Mutations in an antibody Fv against TrpR protein YerC/YecD

The target is TrpR protein YerC/YecD: MSCPWRRAGRMARSASERIGSADAERLYRAVGLVSDPFEARAFLQDLLSPKEVEELARRLRVATMLRDGASYLEVSRQTGASSTTVSRVSKCLNGEAGGYRRVLARMDGE

The starting Fv, numbered sequentially along each chain: VH: EVQLVESGGGLVQPGGSLRLSCAASGYTISSRYTHWVRQAPGKGLEWVGYNHLKTGSTNYNEKFKGRFTISSDKSKNTAYLQMNSLRAEDTAVYYCSRADMGRGFSYWGQGTLVTVSS VL: DIQMTQSPSSLSASVGDRVTITCRASQAIIHTLAWYQQKPGKAPKLLIYSASNLQTGVPSRFSGSGSGTDFTLTISSLQPEDFATYYCQEAYSLPSTFGQGTKVEIK

Predicted complex (target, then binder):
Amino acid sequence: MSCPWRRAGRMARSASERIGSADAERLYRAVGLVSDPFEARAFLQDLLSPKEVEELARRLRVATMLRDGASYLEVSRQTGASSTTVSRVSKCLNGEAGGYRRVLARMDGE
Amino acid sequence: EVQLVESGGGLVQPGGSLRLSCAASGYTISSRYTHWVRQAPGKGLEWVGYNHLKTGSTNYNEKFKGRFTISSDKSKNTAYLQMNSLRAEDTAVYYCSRADMGRGFSYWGQGTLVTVSS
Amino acid sequence: DIQMTQSPSSLSASVGDRVTITCRASQAIIHTLAWYQQKPGKAPKLLIYSASNLQTGVPSRFSGSGSGTDFTLTISSLQPEDFATYYCQEAYSLPSTFGQGTKVEIK
Repeated sequence: MSCPWRRAGRMARSASERIGSADAERLYRAVGLVSDPFEARAFLQDLLSPKEVEELARRLRVATMLRDGASYLEVSRQTGASSTTVSRVSKCLNGEAGGYRRVLARMDGE
Repeated sequence: EVQLVESGGGLVQPGGSLRLSCAASGYTISSRYTHWVRQAPGKGLEWVGYNHLKTGSTNYNEKFKGRFTISSDKSKNTAYLQMNSLRAEDTAVYYCSRADMGRGFSYWGQGTLVTVSS
Repeated sequence: DIQMTQSPSSLSASVGDRVTITCRASQAIIHTLAWYQQKPGKAPKLLIYSASNLQTGVPSRFSGSGSGTDFTLTISSLQPEDFATYYCQEAYSLPSTFGQGTKVEIK
């Protein structure tokens, strides 16, 4: 099934609900223009709070451990992720978009 | 193509030792969890343990603790199952398998038979 | 440790039959359940992962359902190549455990 990205009820109302799909596409394009880790750090630190960086890093570690073959419980214990988070990341890892799979393969030289 | 090929099975006496090999191709064995699963003749599947060389993580079914050791050699792209103090009940086909993607065991070798008999 | 109990241990069926196999976990495993097919002299083959997702190359007549503790594998129209032994496996914890197997035989 599709990758569940959005969390029901936690999405804060942005500036009068005026942020739409065109703004999201602009974000994707901006991320795609980042060319090295120093530039990525600068951009992400400006864009995200420390808590948001932590959560995204947790999701990436969950995806990495699952890709490598760790059990659900091992992933949850080592990352602190809830079972809901692990399940959602697993669906995305196995989903049609392939974002985790492509990026993780490039990071590890596969 | 991802492939796993077990070898090293054979006949051994009770109390003896044997080392099984699992040669991997199509991927780097050190980056993935490698599991061992065994099947006694006419019986079901039993998990033995795993090794993940990249992180040094290793875990065993308590049933085999102290007798079996799982390791890997990155330079040979091969995983090993060292079996000591073997008993008749260890007679089984031993498989290696790669678990990944949160899917359980996606890739299996053909198995290698270990027979423990006097 | 999590115990996996399959039912039935064996069944006889004819080509074209609908076959249902169940698997019960001794504690909740969410949907971290896999189903395998094994033919004599061969390694197991992954059919279903995460309770309901078909592995690449597996015919659509196979389907899985369930979550928590109760899981089902269904073959909607049994084919001659489907006579085999089927195992469930929890992928939630360690040690990872398999059900005892279900042998599907020709009637």

All structures and binding outcomes here are computed predictions, not measurements.

The first variant changes VL leucine 94, a CDR-L3 residue that grazes target Ser71, to threonine. The model suggests that this raises affinity, and the variant becomes the reference, the design on which further mutations build. The smaller, more polar Thr94 also just grazes Ser71, so the contacts do not explain the gain.

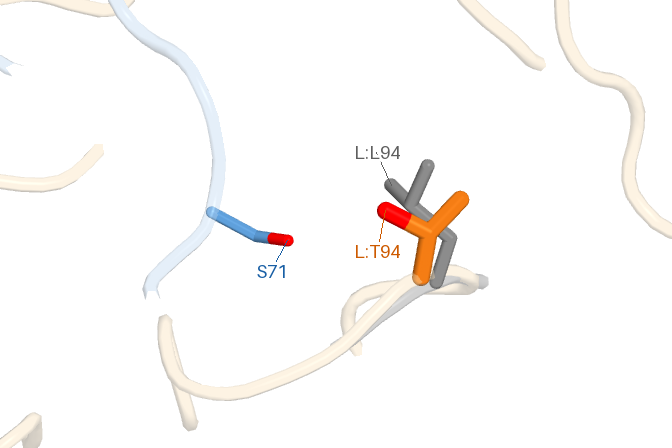
VL leucine 94 to threonine beside target Ser71, with the old side chain gray, the new one orange and the target blue. The close-ups each come from a single predicted structure, whose polar contacts are dashed; the description keeps to bonds found in a majority of the models.

The next variant combines VH tyrosine 33 to lysine with VL tyrosine 49 to leucine. In CDR-H1, Tyr33 lies against target Asp68, Gly69, Ala70 and Glu74, hydrogen bonding to Glu74 and, backbone to backbone, to Asp68. Framework Tyr49 rests on target Asn94. The pair is predicted to render the Fv a far weaker binder and is dropped. No reliable binding arrangement emerges. Losing aromatic packing may be responsible, but the mutations cannot be judged separately.

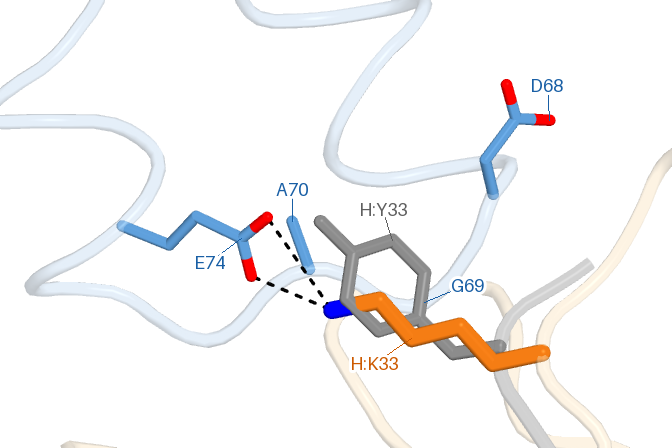
VH tyrosine 33 to lysine, with target Asp68, Gly69, Ala70 and Glu74.

VL threonine 94, lightly touching target Ser71, goes to serine. After this mutation, predicted affinity is lower, so threonine stays. Ser94 brushes target Leu73, and the VH Gly102 backbone gains a hydrogen bond to target Tyr72. Neither change explains why threonine outperforms both serine and leucine.

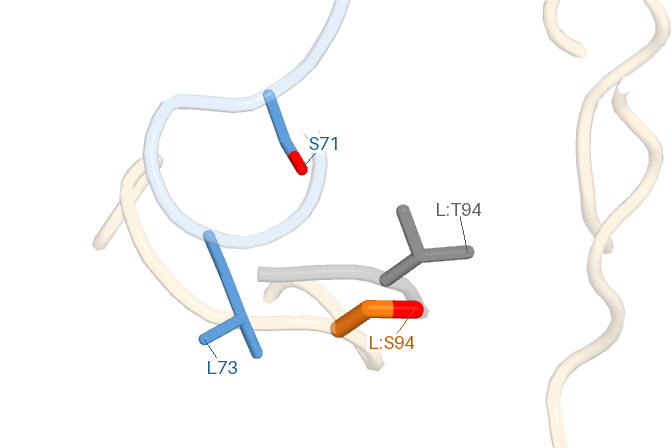
VL threonine 94 to serine, with target Ser71 and Leu73.

VH tyrosine 33 to glutamate replaces the ring covering target Asp68 to Ala70 and Glu74. The model puts affinity far below the reference, which stands. The variant cannot be placed with confidence; plausibly, glutamate both loses the packing and repels the target's nearby acidic residues.

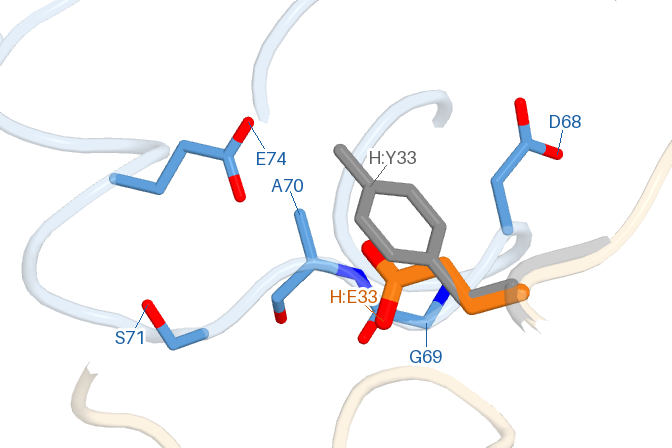
VH tyrosine 33 to glutamate, laid onto the earlier design's pose, with target Asp68 to Ser71 and Glu74.

VH histidine 52 to phenylalanine comes with VL alanine 91 to asparagine. His52 in CDR-H2 rests against target Asp68, while Ala91 in CDR-L3 skims target Ser71 and Tyr72. Together they make predicted binding stronger, and both enter the reference. Phe52 keeps the Asp68 contact, Asn91 forms a backbone-to-backbone hydrogen bond with target Tyr72, and VL Ile30 settles against that tyrosine. A closer fit there may help, though neither mutation can be credited alone.

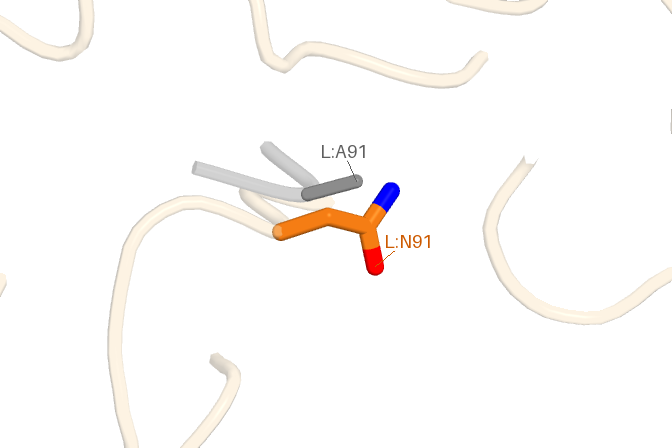
VL alanine 91 to asparagine, with no target residue close enough to draw.

Another pair is VH arginine 32 to histidine and VH tyrosine 33 to threonine. Arg32 contacts target Asp68 and the like-charged Arg67, and Tyr33 covers target Asp68 to Ala70. After these mutations, computed affinity is far lower, and neither is kept. The model finds no dependable pose. Any relief of charge repulsion is probably outweighed by losing the ring, although the effects are not separated.

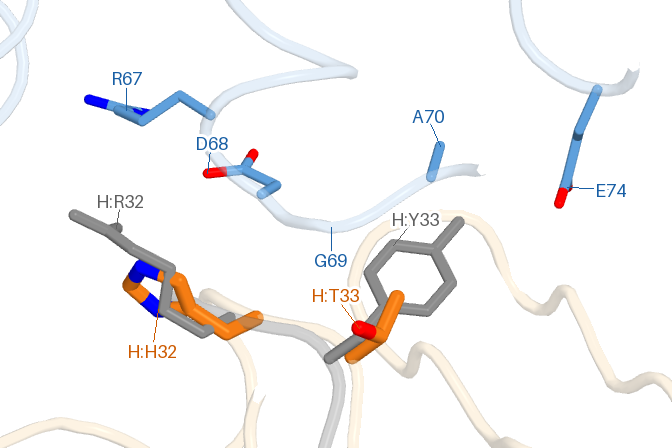
VH arginine 32 to histidine and tyrosine 33 to threonine, with target Arg67 to Ala70 and Glu74.

VL proline 95, in CDR-L3 and without lasting target contact, becomes serine. The model suggests higher affinity, and Ser95 joins the reference. It also stays clear of the target, while VL Ser93 loses its packing against target Leu73. Removing proline may let the loop relax, but the contacts offer no explanation.

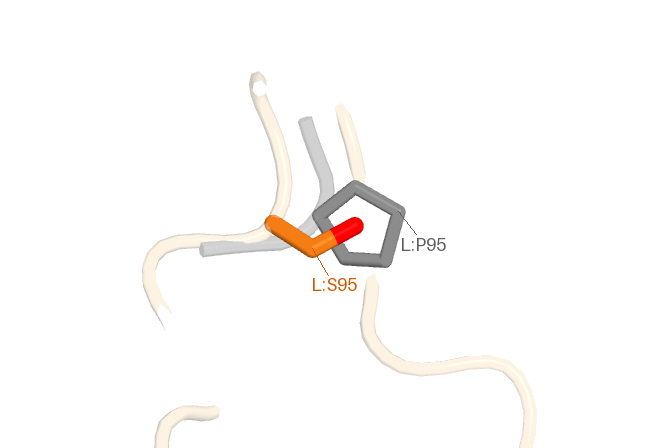
VL proline 95 to serine, with no target residue near enough to show.

VH tyrosine 33 to leucine puts an aliphatic side chain where the ring meets target Asp68 to Ala70 and Glu74. This renders modelled binding far weaker, so tyrosine stays. Leu33 keeps the backbone bond and the packing at Asp68 and Gly69 but loses Ala70 and Glu74. VL contacts around target Tyr72 also rearrange. Hydrophobicity apparently cannot replace tyrosine's reach, flat face and hydroxyl.

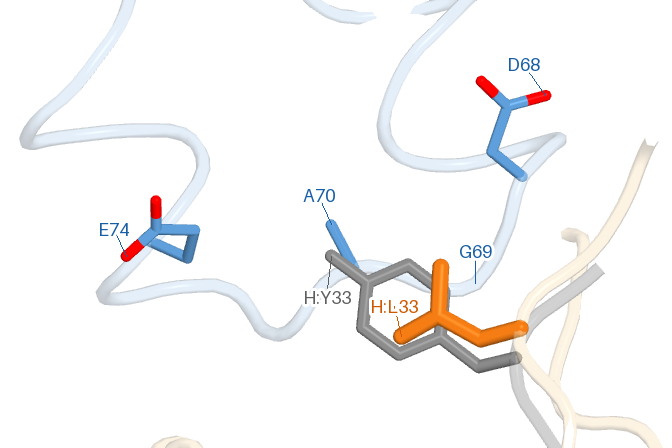
VH tyrosine 33 to leucine, with target Asp68, Gly69, Ala70 and Glu74.

VL tyrosine 92 to glutamine alters a CDR-L3 residue that lies against target Tyr72 and Leu73 and bonds to the Leu73 backbone. Afterwards, predicted affinity is lower, and the reference is unchanged. Gln92 retains the backbone bond without the packing, and VL Ile30 also leaves target Tyr72. A flexible polar side chain likely covers this hydrophobic patch poorly.

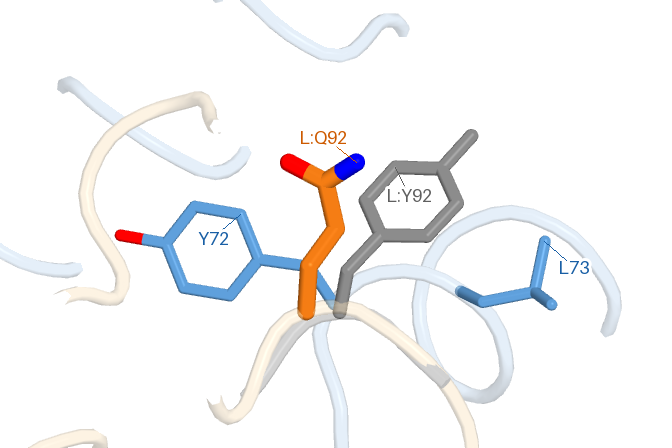
VL tyrosine 92 to glutamine, with target Tyr72 and Leu73.

VH aspartate 100, a CDR-H3 residue skimming target Leu66 to Gly69, becomes leucine. The model indicates lower affinity, so aspartate remains. Leu100 makes only glancing contact. VH Arg32 gains a salt bridge to target Asp68 and VH Ala99 meets target Gly69, but VH Met101 loses its packing against target Arg67. Aspartate may help shape the loop that positions Met101.

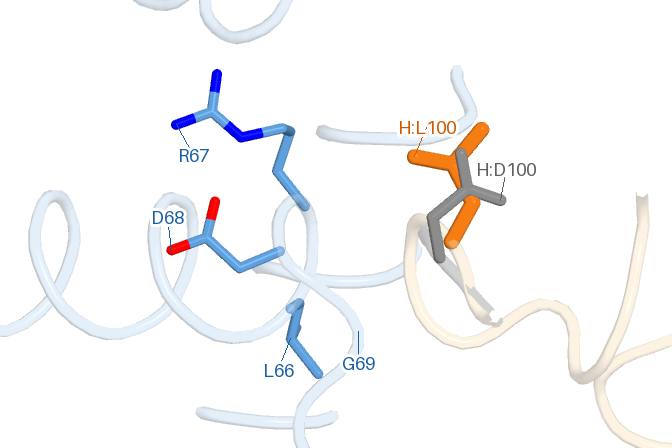
VH aspartate 100 to leucine, with target Leu66 to Gly69.

VL serine 93 to asparagine changes a CDR-L3 residue at the fringe of target Ser71 and Leu73. It leaves predicted binding about as strong as before and is not adopted. Asn93 stays equally peripheral, so its amide seems to add little.

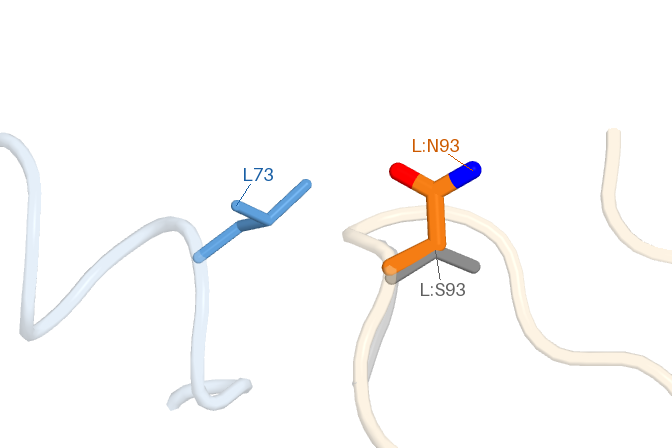
VL serine 93 to asparagine, with target Leu73.

VL histidine 31, which rests on target Ser87 from CDR-L1, becomes glutamate. After this mutation, computed affinity is higher, and the variant becomes the reference. Glu31 hydrogen bonds to target Tyr72 and Ser87 and lies against Tyr72, while VL Ile30 reaches target Ser83. A carboxylate suits these hydroxyl groups, which may outweigh losses elsewhere, including the VL Asn91 backbone bond.

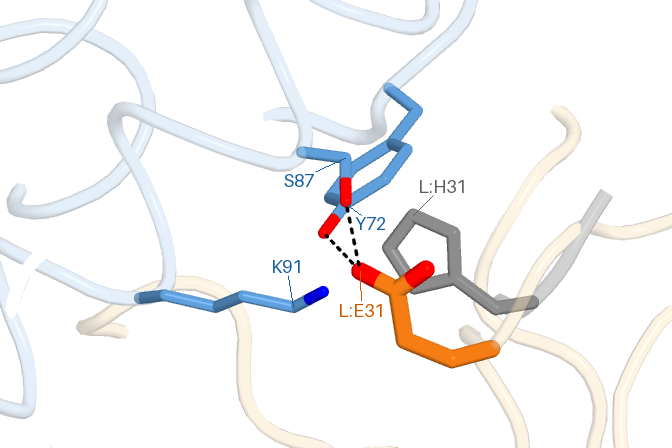
VL histidine 31 to glutamate, with target Tyr72, Ser87 and Lys91.

VL tyrosine 92, now against target Tyr72 and backbone-bonded to Leu73, goes to tryptophan. The model leaves affinity about where it was, and tyrosine is retained. Trp92 additionally covers target Leu73 and Ser83, and backbone bonds to target Tyr72 form elsewhere, but VL Glu31 loses hold of Tyr72. The gains and losses may cancel.

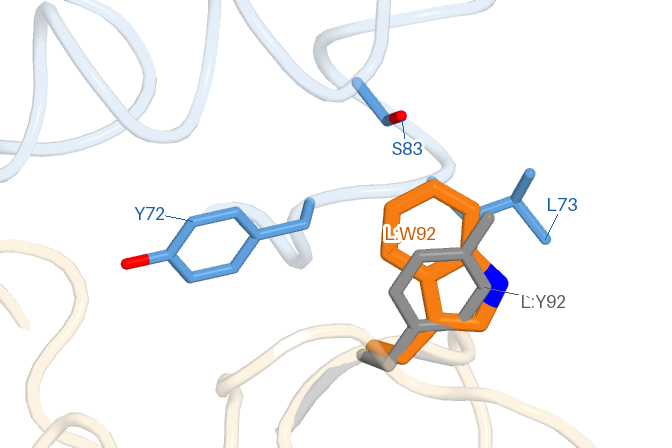
VL tyrosine 92 to tryptophan, with target Tyr72, Leu73 and Ser83.

VH phenylalanine 105 to proline alters a CDR-H3 position with no persistent target contact. It renders the Fv a stronger predicted binder and is carried forward. Pro105 does not engage the target either, and the salt bridge from VH Lys54 to target Asp68 disappears. Proline might restrain the loop favorably, but the contacts do not account for the result.

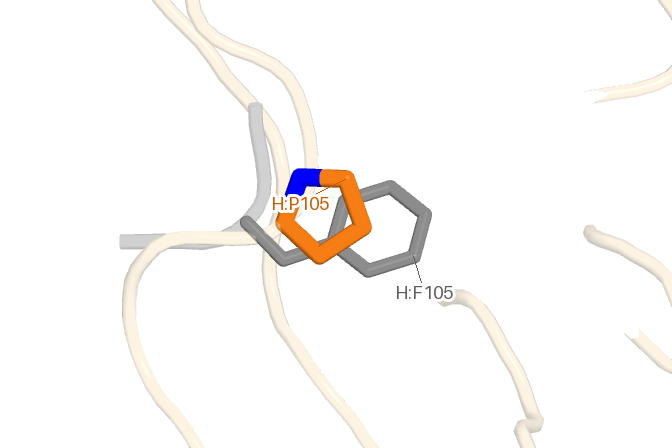
VH phenylalanine 105 to proline, with no target residue close enough to draw.

VL asparagine 91, now only brushing target Ser71 and Tyr72, becomes histidine. Afterwards, expected affinity is about the same, and asparagine stays. His91 hydrogen bonds to the target Gly69 backbone and presses against Ser71. Burying polar groups may cost as much as these contacts return.

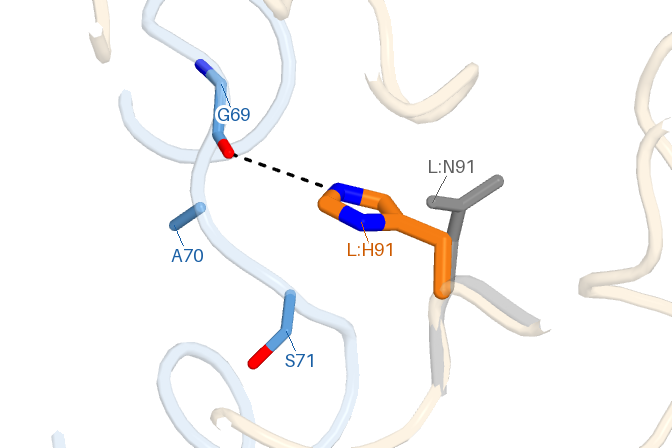
VL asparagine 91 to histidine, with target Gly69, Ala70 and Ser71.

VH lysine 54 to alanine shortens a CDR-H2 residue that now just reaches target Asp68. The model suggests essentially unchanged affinity, and the reference stands. Ala54 has no stable contact, implying that lysine contributes little in this background.

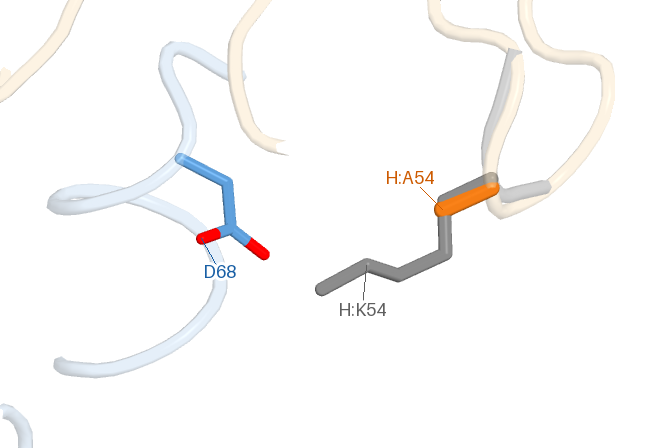
VH lysine 54 to alanine, with target Asp68.

VH methionine 101 to alanine trims a CDR-H3 side chain nestled against target Arg67, Leu93 and Arg101; its backbone bonds to target Leu66, Arg67 and Asn94. The mutation weakens predicted binding and is dropped. Ala101 keeps only the Asn94 bond, though VH Ala99 gains contact with target Gly69. Methionine's length probably both supplies packing and seats the backbone.

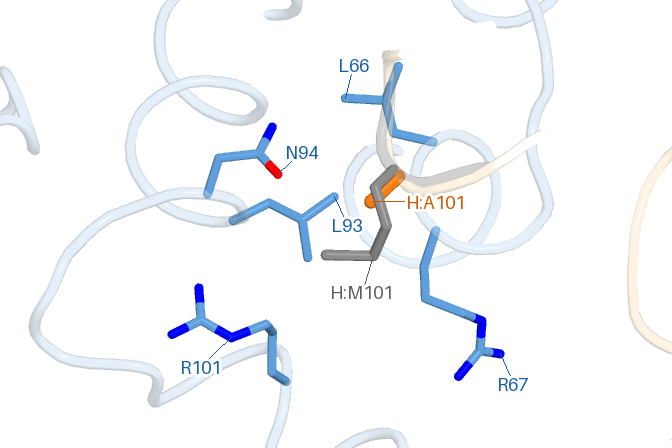
VH methionine 101 to alanine, with target Leu66, Arg67, Leu93, Asn94 and Arg101.

The best design carries VH Phe52 and Pro105 with VL Glu31, Asn91, Thr94 and Ser95. It is predicted to bind far better than the starting Fv, with a confidently modelled interface.

Its sequence: VH: EVQLVESGGGLVQPGGSLRLSCAASGYTISSRYTHWVRQAPGKGLEWVGYNFLKTGSTNYNEKFKGRFTISSDKSKNTAYLQMNSLRAEDTAVYYCSRADMGRGPSYWGQGTLVTVSS VL: DIQMTQSPSSLSASVGDRVTITCRASQAIIETLAWYQQKPGKAPKLLIYSASNLQTGVPSRFSGSGSGTDFTLTISSLQPEDFATYYCQENYSTSSTFGQGTKVEIK

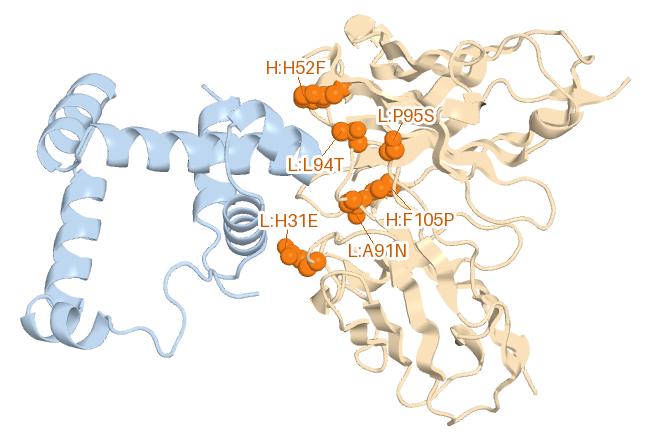
The final complex, with the target pale blue, the Fv pale orange and side chains that differ from the start as orange spheres.

The predictions favor tyrosine at VH 33, spanning target Asp68 to Ala70 and Glu74, and a long hydrophobic side chain such as methionine at VH 101, reaching target Leu93. Around target Tyr72, they favor an aromatic residue at VL 92 and glutamate at VL 31, which also accepts a hydrogen bond from target Ser87. VH Phe52 and VL Asn91 are favored as a pair, while VH Pro105 and VL Thr94 and Ser95 help with little or no direct contact. The changes to avoid are replacing VH Tyr33 with nonaromatic residues, shortening VH Met101 to alanine, and placing leucine at VH 100, glutamine at VL 92 or serine at VL 94.